Researcher: The target is an arginase family protein from Anaerotignum.

Target sequence: MKSDVTIMDFTGIYEKERFYRGVHVHWIDCRDIQGTNCYCDEEGEQALRRKIAPYSAEAIHFIDSGNYHYMTKLWTEKLREPFVLAVADHHPDMQPPLFQELLSCGCWVNGVLDGNPYVQKVVLLGADKELVAAVPEPYRSRMVAYEESQIAEGDRWESCFPKDLPVYLSIDKDILSPSQVHTNWQQGTLTFSQLQNVILELFHRCRVLGADICGECADALFHAADDKVILQDDSVNGRLLHILMALGKERKA

Starting minibinder: MKIEELLKELFEDEKNVKKFEKAFKKAAKKKGDEEKLMEEIEKKLEETNGNKSEQFFTLQRVLQKYQ

This is the structural model for those sequences.
């Protein structure tokens, strides 16, 4: 994994944060692209692909709120070897699409399974048990899930990762309890230490090609009392960035 | 509340508003009762406690039942 860092600015929320200061970042302005909120059409996808074309998928990408989590599909399209997609998220993002022609934050994992020739397997970590149970075929048989209580109880999820395949890691901060961070989506119950342990164990077992982070609380831009929300998000982003950069350097081979 | 007003409130994007409005009309035809569909949507949206992002998925799930 390269030490490059991208900031994809869809909402303006990152301008209120500071975690990226002192790090060389590529700031990608996405605010002018229409039709990106939760759903993205073909025209929007092509515009976003053009925006990310200069940058490697084998890096660290901050992709704004969970409304834009579908960017992981566009980043992983740039990969050119067989890989496992690991998703640390309260939501499986494998709902049946309402619109088959649109990419959405609720179905993008299905889109990866349908369209990415290199993805071998999807592993969901920390998702809600009922939402996972609702994932339909044919996608259910192409994924493995360890729901949030299994992660919290220390189930041996890492054994489902083949040692010979690299991983792309996608993190939605809504996996964390509201006591740890705020997002604009329903949140899980994990502590930051539990998420950090997932990241550490994954890097220990597997070669990690790249990572992305979403789960900003863009709603905080519109509430005067929400400076604490932004500070919490900024702090968590800084801790995640530090961990990923440190672990990415250790994996020189 | 009219579906168009709800959709404009949830989405800032006219393309998405138009697509969801079409999906609503299709779902209403399949359910056979537009007013009852709207009542179902409103009840489910109340359960989200005003969270816009959760309202998006709630709307999607209700409409998907009738596709």
């Amino acid at each position: 994994m390269k030490s490059d860092v991208t900031i994809m600015d869809f909402t303006g929320i990152y301008e209120k944060e500071r975690f990226y200061r002192g790090v060389h970042v590529h700031w990608i302005d996405c605010r002018d692209i229409q039709g990106t909120n939760c759903y993205c059409d073909e025209e929007g996808e092509q515009a976003l692909r053009r925006k990310i074309a200069p940058y490697s998928a084998e890096a660290i990408h901050f992709i704004d709120s969970g409304n834009y989590h579908y960017m992981t599909k566009l980043w992983t399209e740039k990969l050119r070897e067989p890989f496992v997609l690991a998703v640390a998220d309260h939501h499986p993002d494998m709902q049946p699409p309402l619109f088959q022609e649109l990419l959405s934050c609720g179905c993008w994992v299905n889109g990866v399974l349908d369209g990415n020739p290199y993805v071998q397997k999807v592993v969901l970590l920390g998702a809600d048990k009922e939402l996972v149970a609702a994932v339909p075929e044919p996608y259910r048989s192409r994924m493995v899930a360890y729901e949030e209580s299994q992660i919290a109880e220390g189930d041996r999820w890492e054994s489902c990762f083949p040692k010979d395949l690299p991983v792309y890691l996608s993190i939605d901060k809504d996996i964390l309890s509201p006591s740890q961070v705020h997002t604009n989506w329903q949140q899980g119950t994990l502590t930051f230490s539990q998420l950090q342990n997932v990241i550490l164990e994954l890097f220990h077992r597997c070669r990690v090609l790249g990572a992305d982070i979403c789960g900003e609380c863009a709603d905080a831009l519109f509430h005067a009392a929400d400076d604490k929300v932004i500070l919490q998000d900024d702090s968590v982003n800084g801790r995640l960035l530090h961990i990923l950069m440190a672990l990415g350097k250790e994996r020189k081979a | 509340m009219k579906i168009e007003e709800l959709l404009k409130e949830l989405f800032e994007d006219e393309k998405n508003v138009k697509k969801f409005e079409k999906a609503f009309k299709k779902a209403a035809k399949k359910k056979g009762d537009e007013e009852k569909l709207m009542e179902e949507i409103e009840k489910k949206l109340e359960e989200t406690n005003g969270n816009k992002s959760e309202q998006f998925f709630t709307l999607q799930r209700v409409l998907q039942k009738y596709q």

Modeller: However plausible they seem, all the structures and binding effects here are computed, not measured.

Researcher: The first candidate is E54->P. In binder helix 4, E54 rests against the target's Q186 and hydrogen-bonds to its backbone. Would swapping the starting design, our baseline, for this variant improve predicted binding?

Modeller: No, a predicted setback, with no reliable binding pose. Proline cannot make that hydrogen bond and may also distort the helix.

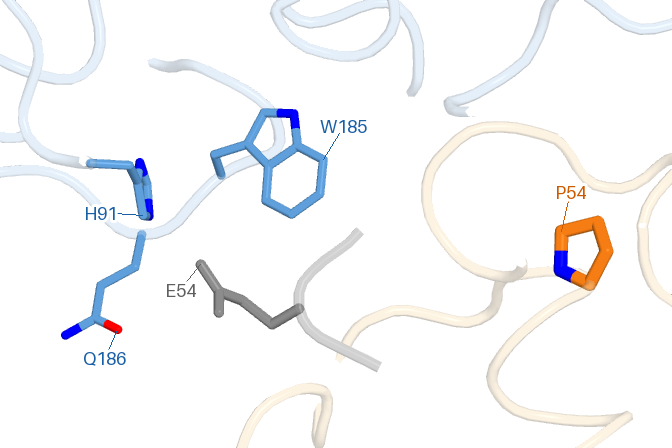
E54->P laid onto the earlier design's pose near target H91, W185 and Q186, with the old side chain gray, the new one orange and target residues blue. Each close-up shows one of several predicted models, with close polar atoms joined by dashes; the discussion ignores those that don't recur across predictions.

Researcher: L10 in binder helix 1 only grazes the target's N37. Would L10->Y be a step backward?

Modeller: No, the prediction is more like standing still. The tyrosine finds no lasting contact, so this position probably contributes little. We keep the baseline.

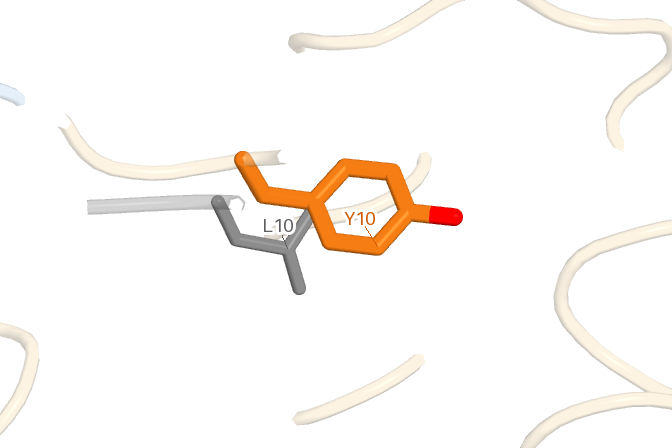
L10->Y, with no target residue close enough to be drawn.

Researcher: F57 in helix 4 lies against the target's C105, G106 and W185. Does F57->K improve or worsen binding?

Modeller: It worsens predicted binding, and the placement becomes uncertain. That patch is largely nonpolar, so burying a charge there is probably costly.

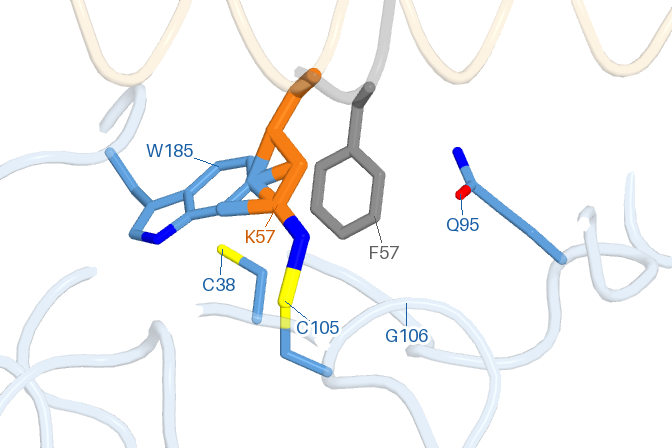
F57->K near target C38, Q95, C105, G106 and W185.

Researcher: Next come K19->L, S53->R, F57->D and L63->Y together. K19 in helix 2 contacts the target's F99 and L102. In helix 4, S53 hydrogen-bonds to target N184 and touches W185, F57 covers the nonpolar patch, and L63 meets target L98. Is this affinity-enhancing, affinity-reducing or neutral?

Modeller: Affinity-reducing in the prediction, with no dependable pose. Another charge at 57 is a plausible cause, but the edits cannot be separated.

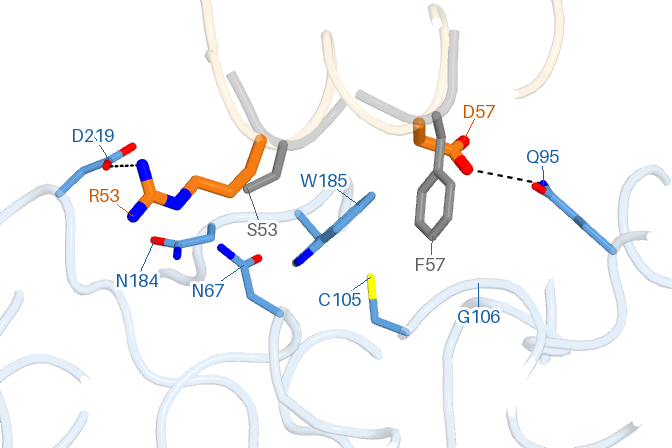
S53->R and F57->D near target N67, C105, G106, N184 and W185.

Researcher: Consider K15->R, N51->R, F57->M and L63->S. K15 in helix 2 forms salt bridges with the target's D41 and E43, and loop residue N51 brushes its N184 and W185. F57 and L63 sit as before. Weaker or stronger?

Modeller: Predicted weaker, and the binder has no convincing placement. Serine may cover the target's L98 poorly, though no single edit can be blamed. The starting design remains the baseline.

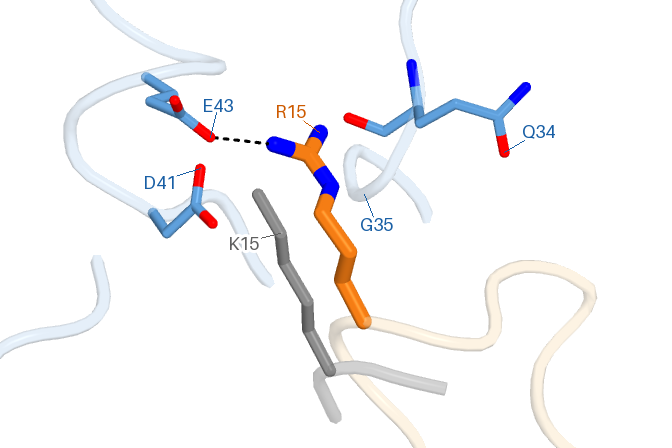
K15->R near target Q34, G35, D41 and E43.

Researcher: S53->H replaces the serine that hydrogen-bonds to the target's N184, including its backbone, and touches W185. Would adopting it improve binding?

Modeller: No, it is a lateral change in the prediction, so we leave it out. Histidine leans on N184 and W185 without the hydrogen bonds, and its larger surface may compensate. Elsewhere, binder F57 gains target Q95, while binder D13 and K15 lose G35 and E43 respectively.

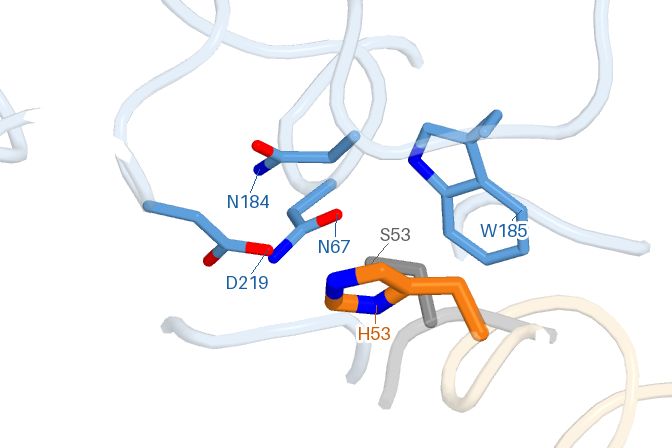
S53->H near target N67, N184, W185 and D219.

Researcher: N16 in binder helix 2 makes only glancing contact with the target's N37 and Y39. Would N16->I be a step backward?

Modeller: No, a predicted step forward, and it becomes the baseline. Isoleucine settles against Y39, and a branched hydrocarbon probably suits that aromatic ring better than an amide does. The gain comes even though binder D13 lets go of target G35 and K15 loses its salt bridge to E43.

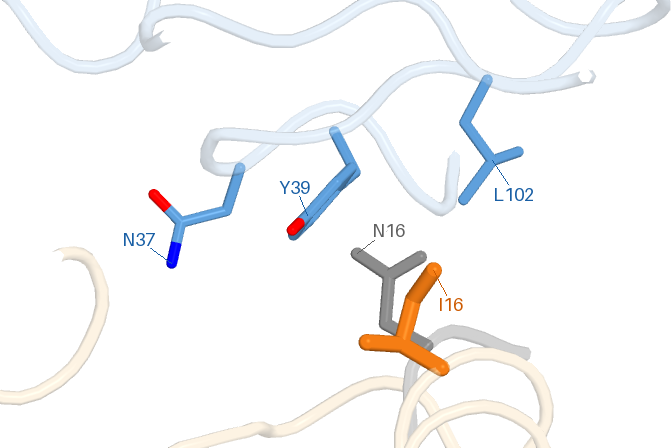
N16->I near target N37, Y39 and L102.

Researcher: In this baseline, F57 touches the target's Q95, G106 and W185. Does F57->M by itself improve or worsen binding?

Modeller: It greatly improves predicted binding, and we carry it forward. Methionine keeps the same partners, and binder F56 gains contact with target C105. A flexible nonpolar chain may fit here better than a rigid ring. Its earlier failure presumably reflects the accompanying edits or the absence of I16.

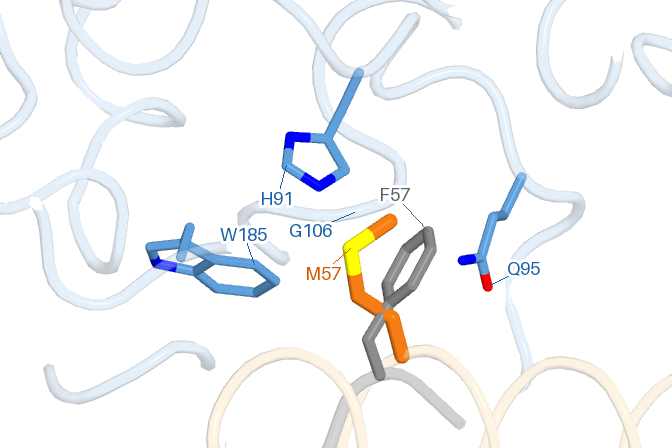
F57->M near target H91, Q95, G106 and W185.

Researcher: Now take N51->D, E54->D, M57->F and Q60->I. N51 skims the target's loop from N184 to Q186. E54 hydrogen-bonds to target H91 and the Q186 backbone and touches W185. M57 sits as you describe, and Q60 in helix 4 hydrogen-bonds to target Y39 and Q95 beside L98. How would you classify this candidate?

Modeller: Strongly affinity-reducing, by prediction, with no trustworthy pose. It undoes the favorable methionine, shortens the acid at 54 and removes the hydrogen-bonding group at 60. Any of these could contribute.

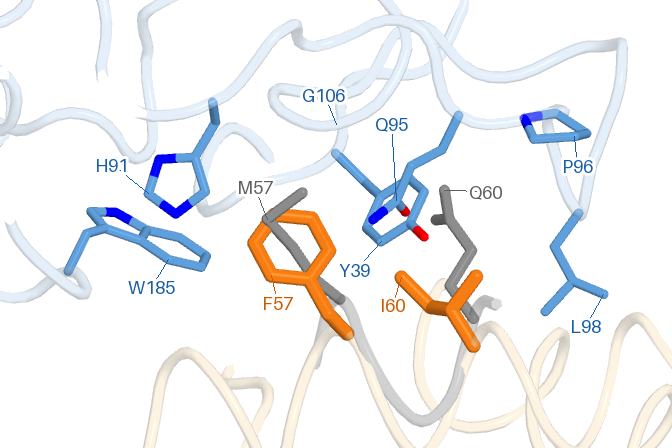
M57->F and Q60->I near target Y39, Q95, L98, G106 and W185.

Researcher: Another candidate combines F11->G, F20->L, Q60->S and R61->K. Loop residue F11 grazes the target's Y39, while F20 in helix 2 nestles against its Y39, L98 and F99. Q60 bonds to Y39 and Q95, and R61 in helix 4 brushes target Q95 and L131. Weaker or stronger?

Modeller: Weaker, as modelled. Glycine makes no stable contact, L20 keeps only F99, S60 holds Y39 and L98 but loses Q95, and K61 just skims Q95. Binder E54 also loses target H91. The smaller side chains probably leave gaps that new contacts elsewhere do not offset.

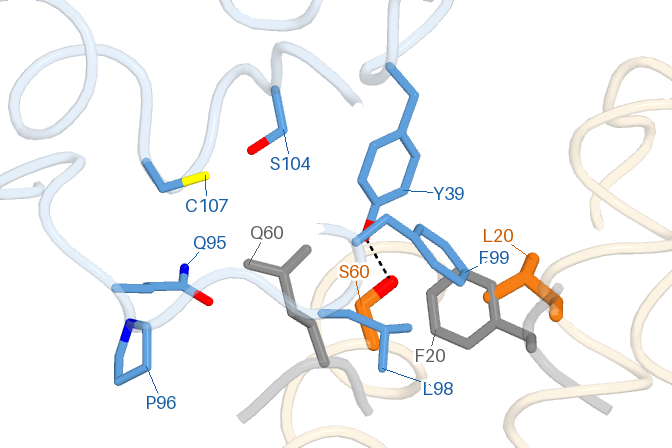
Q60->S and F20->L near target Y39, Q95, L98 and F99.

Researcher: L63->Q changes the helix 4 leucine that rests on the target's L98. Would switching to it improve binding?

Modeller: No, a large predicted setback, leaving no credible pose. With this edit isolated, the likely lesson is that L98 needs a nonpolar partner here, and an amide of similar size is a poor substitute.

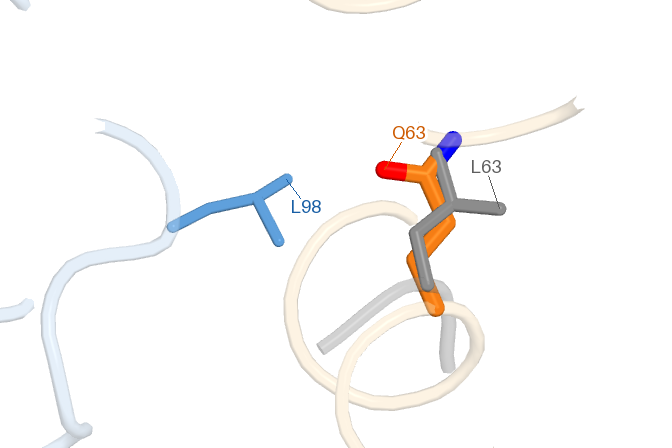
L63->Q near target L98.

Researcher: Q60 hydrogen-bonds to the target's Y39 and Q95 and lies against L98. Would Q60->M be a step backward?

Modeller: Yes, predicted binding worsens. Methionine touches Y39 and L98 but loses the hydrogen bonds, which suggests that this site needs polar partners as well as filling. Binder R61 picks up a bond to Q95, while F56 loses target C105. The baseline still carries just N16->I and F57->M.

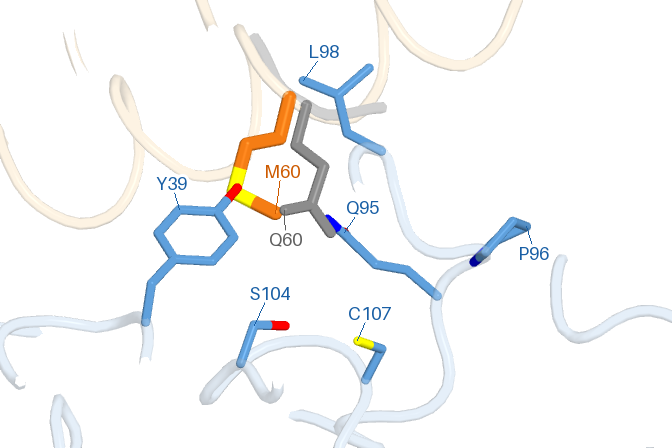
Q60->M near target Y39, Q95, P96 and L98.

Researcher: What about E12->Y, T48->N, F56->Q and Q64->N? E12 in a loop and T48 in helix 3 have no lasting target contact. In helix 4, F56 lies against the target's C38, Y39, C105 and W185, and Q64 against its P96 and L98. Does the set improve or worsen binding?

Modeller: It improves predicted binding, and the whole set enters the baseline. Y12 rests on target N37 and hydrogen-bonds to it. N64 bonds to the backbone of P96 and P97 while keeping L98. N48 makes no stable contact and Q56 only grazes C38, but binder M57 shifts from Q95 to Y39, and K15 gains a salt bridge to D41. The new polar contacts may outweigh the lost aromatic packing, though no edit earns individual credit.

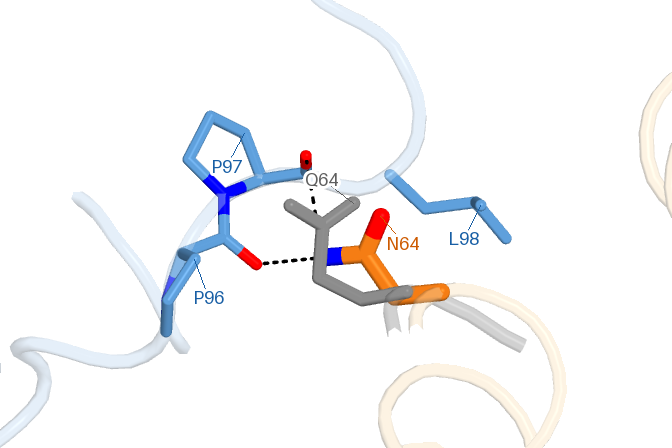
Q64->N near target P96, P97 and L98.

Researcher: Next are F11->L, N51->T, E54->T and N64->I. F11 brushes the target's Y39, and N51 now rests on its W185. E54 bonds to target H91 and Q186, and N64 to the backbone of P96 and P97. How do you classify it?

Modeller: It is predicted to be strongly affinity-reducing. L11 has no lasting contact, and T51 bonds to the N184 backbone. T54 only skims the target loop and loses H91, while I64 keeps its neighbors without hydrogen bonds. Losing the polar anchors at 54 and 64 is a likely explanation, although their shares are unknown.

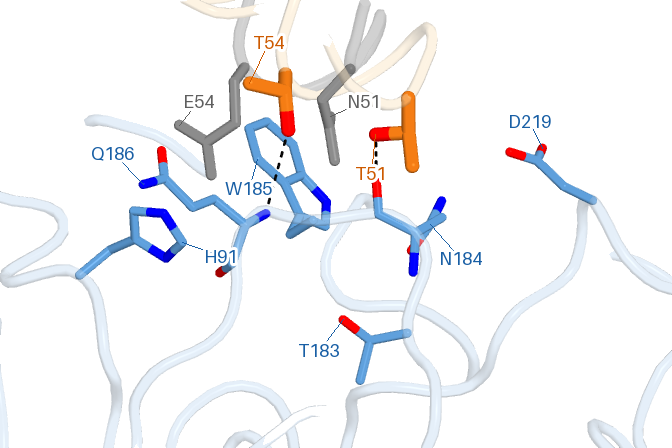
E54->T and N51->T near target H91, N184, W185 and Q186.

Researcher: Take A23->S, N51->K, S53->A and L63->N. A23 in helix 2 and L63 both touch the target's L98. N51 and S53 touch its W185, and S53 also bonds to N184. Weaker or stronger?

Modeller: Much weaker in the prediction. S23 shifts to target F99, K51 and A53 stay on W185, and the bonds from 53 to N184 disappear. Binder Q60 and N64 lose backbone bonds to P96 and P97 respectively. N63 still touches L98, but it may be an unsuitable polar partner, as glutamine appears to be.

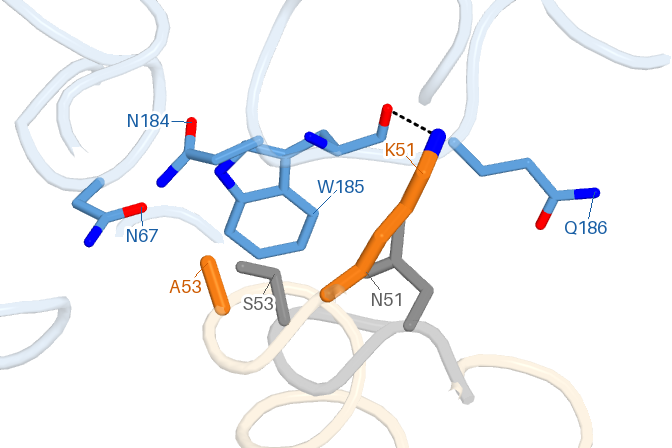
S53->A and N51->K near target N67, N184, W185 and Q186.

Researcher: This candidate has I16->V, F20->L, S53->A and Q56->N. I16 contacts the target's Y39, and F20 spans Y39, L98 and F99. S53 bonds to target N184, and Q56 grazes C38. Would replacing the baseline with it improve binding?

Modeller: No, a predicted setback. V16 keeps Y39 and N56 gains a hydrogen bond to it, but L20 again reaches only F99 and A53 cannot bond to N184. Binder M57 also loses Y39. Trimming several side chains together probably loosens the fit.

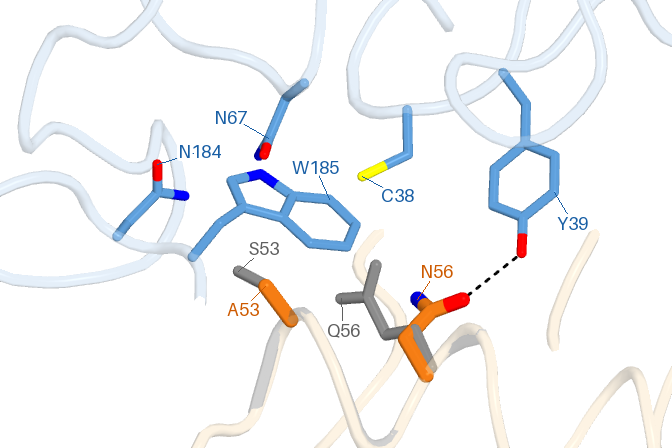
S53->A and Q56->N near target C38, Y39, N184 and W185.

Researcher: R61 in helix 4 now lies against the target's Q95. Would R61->K be a step backward?

Modeller: No, predicted binding stays about level, so we keep arginine. Lysine only brushes Q95. Binder Q60 stops packing against Q95, while A23 gains target F99. Lysine retains the positive charge, and this contact seems to matter little.

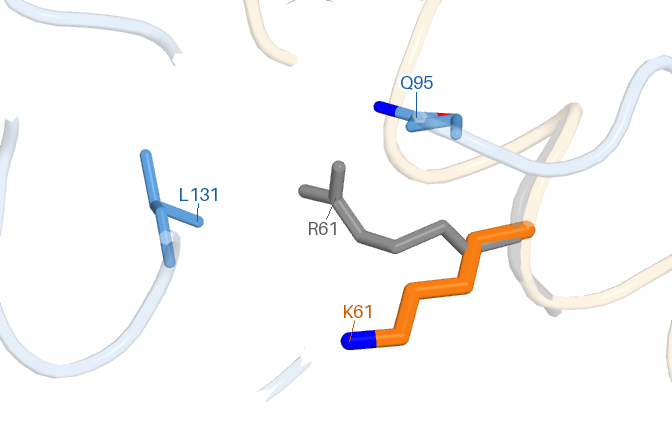
R61->K near target Q95 and L131.

Researcher: Which design comes out best overall?

Modeller: The one carrying E12->Y, N16->I, T48->N, F56->Q, F57->M and Q64->N. Its predicted binding is far better than the start's, and its interface is modelled with confidence.

Final sequence: MKIEELLKELFYDEKIVKKFEKAFKKAAKKKGDEEKLMEEIEKKLEENNGNKSEQQMTLQRVLNKYQ

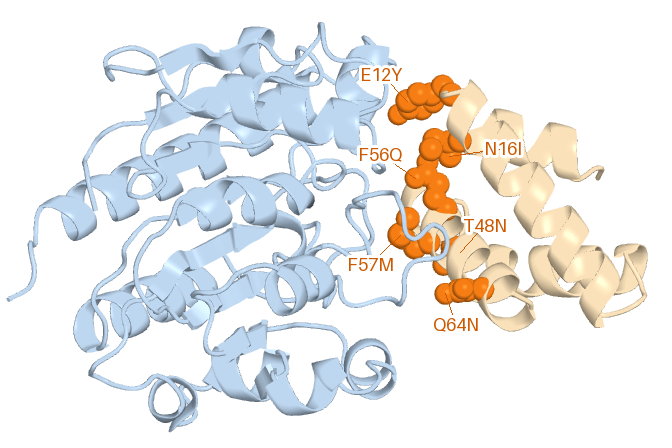
The whole final complex, with the target pale blue, the binder pale orange and side chains that differ from the start as orange spheres.

Researcher: What does this target want from a binder?

Modeller: The predictions favor nonpolar side chains from binder helices 2 and 4 against the target's Y39, L98, F99 and W185. Single edits support isoleucine at 16, flexible methionine at 57 and leucine at 63. Phenylalanine at 20 also looks useful, though that evidence comes from combined edits.

Around that core, they favor hydrogen bonds with the right reach: binder E54 to target H91 and Q186, and binder Q60 to target Y39 and Q95. Y12 against target N37 and N64 against the P96 and P97 backbone belong to a favorable set, without separate evidence for either. Position 53 accepts serine or histidine, while 10 and 61 tolerate the substitutions tried.

The predictions argue against charge at 57, polar residues at 63, proline or shorter side chains at 54, and trading the amide at 60 for a purely nonpolar group.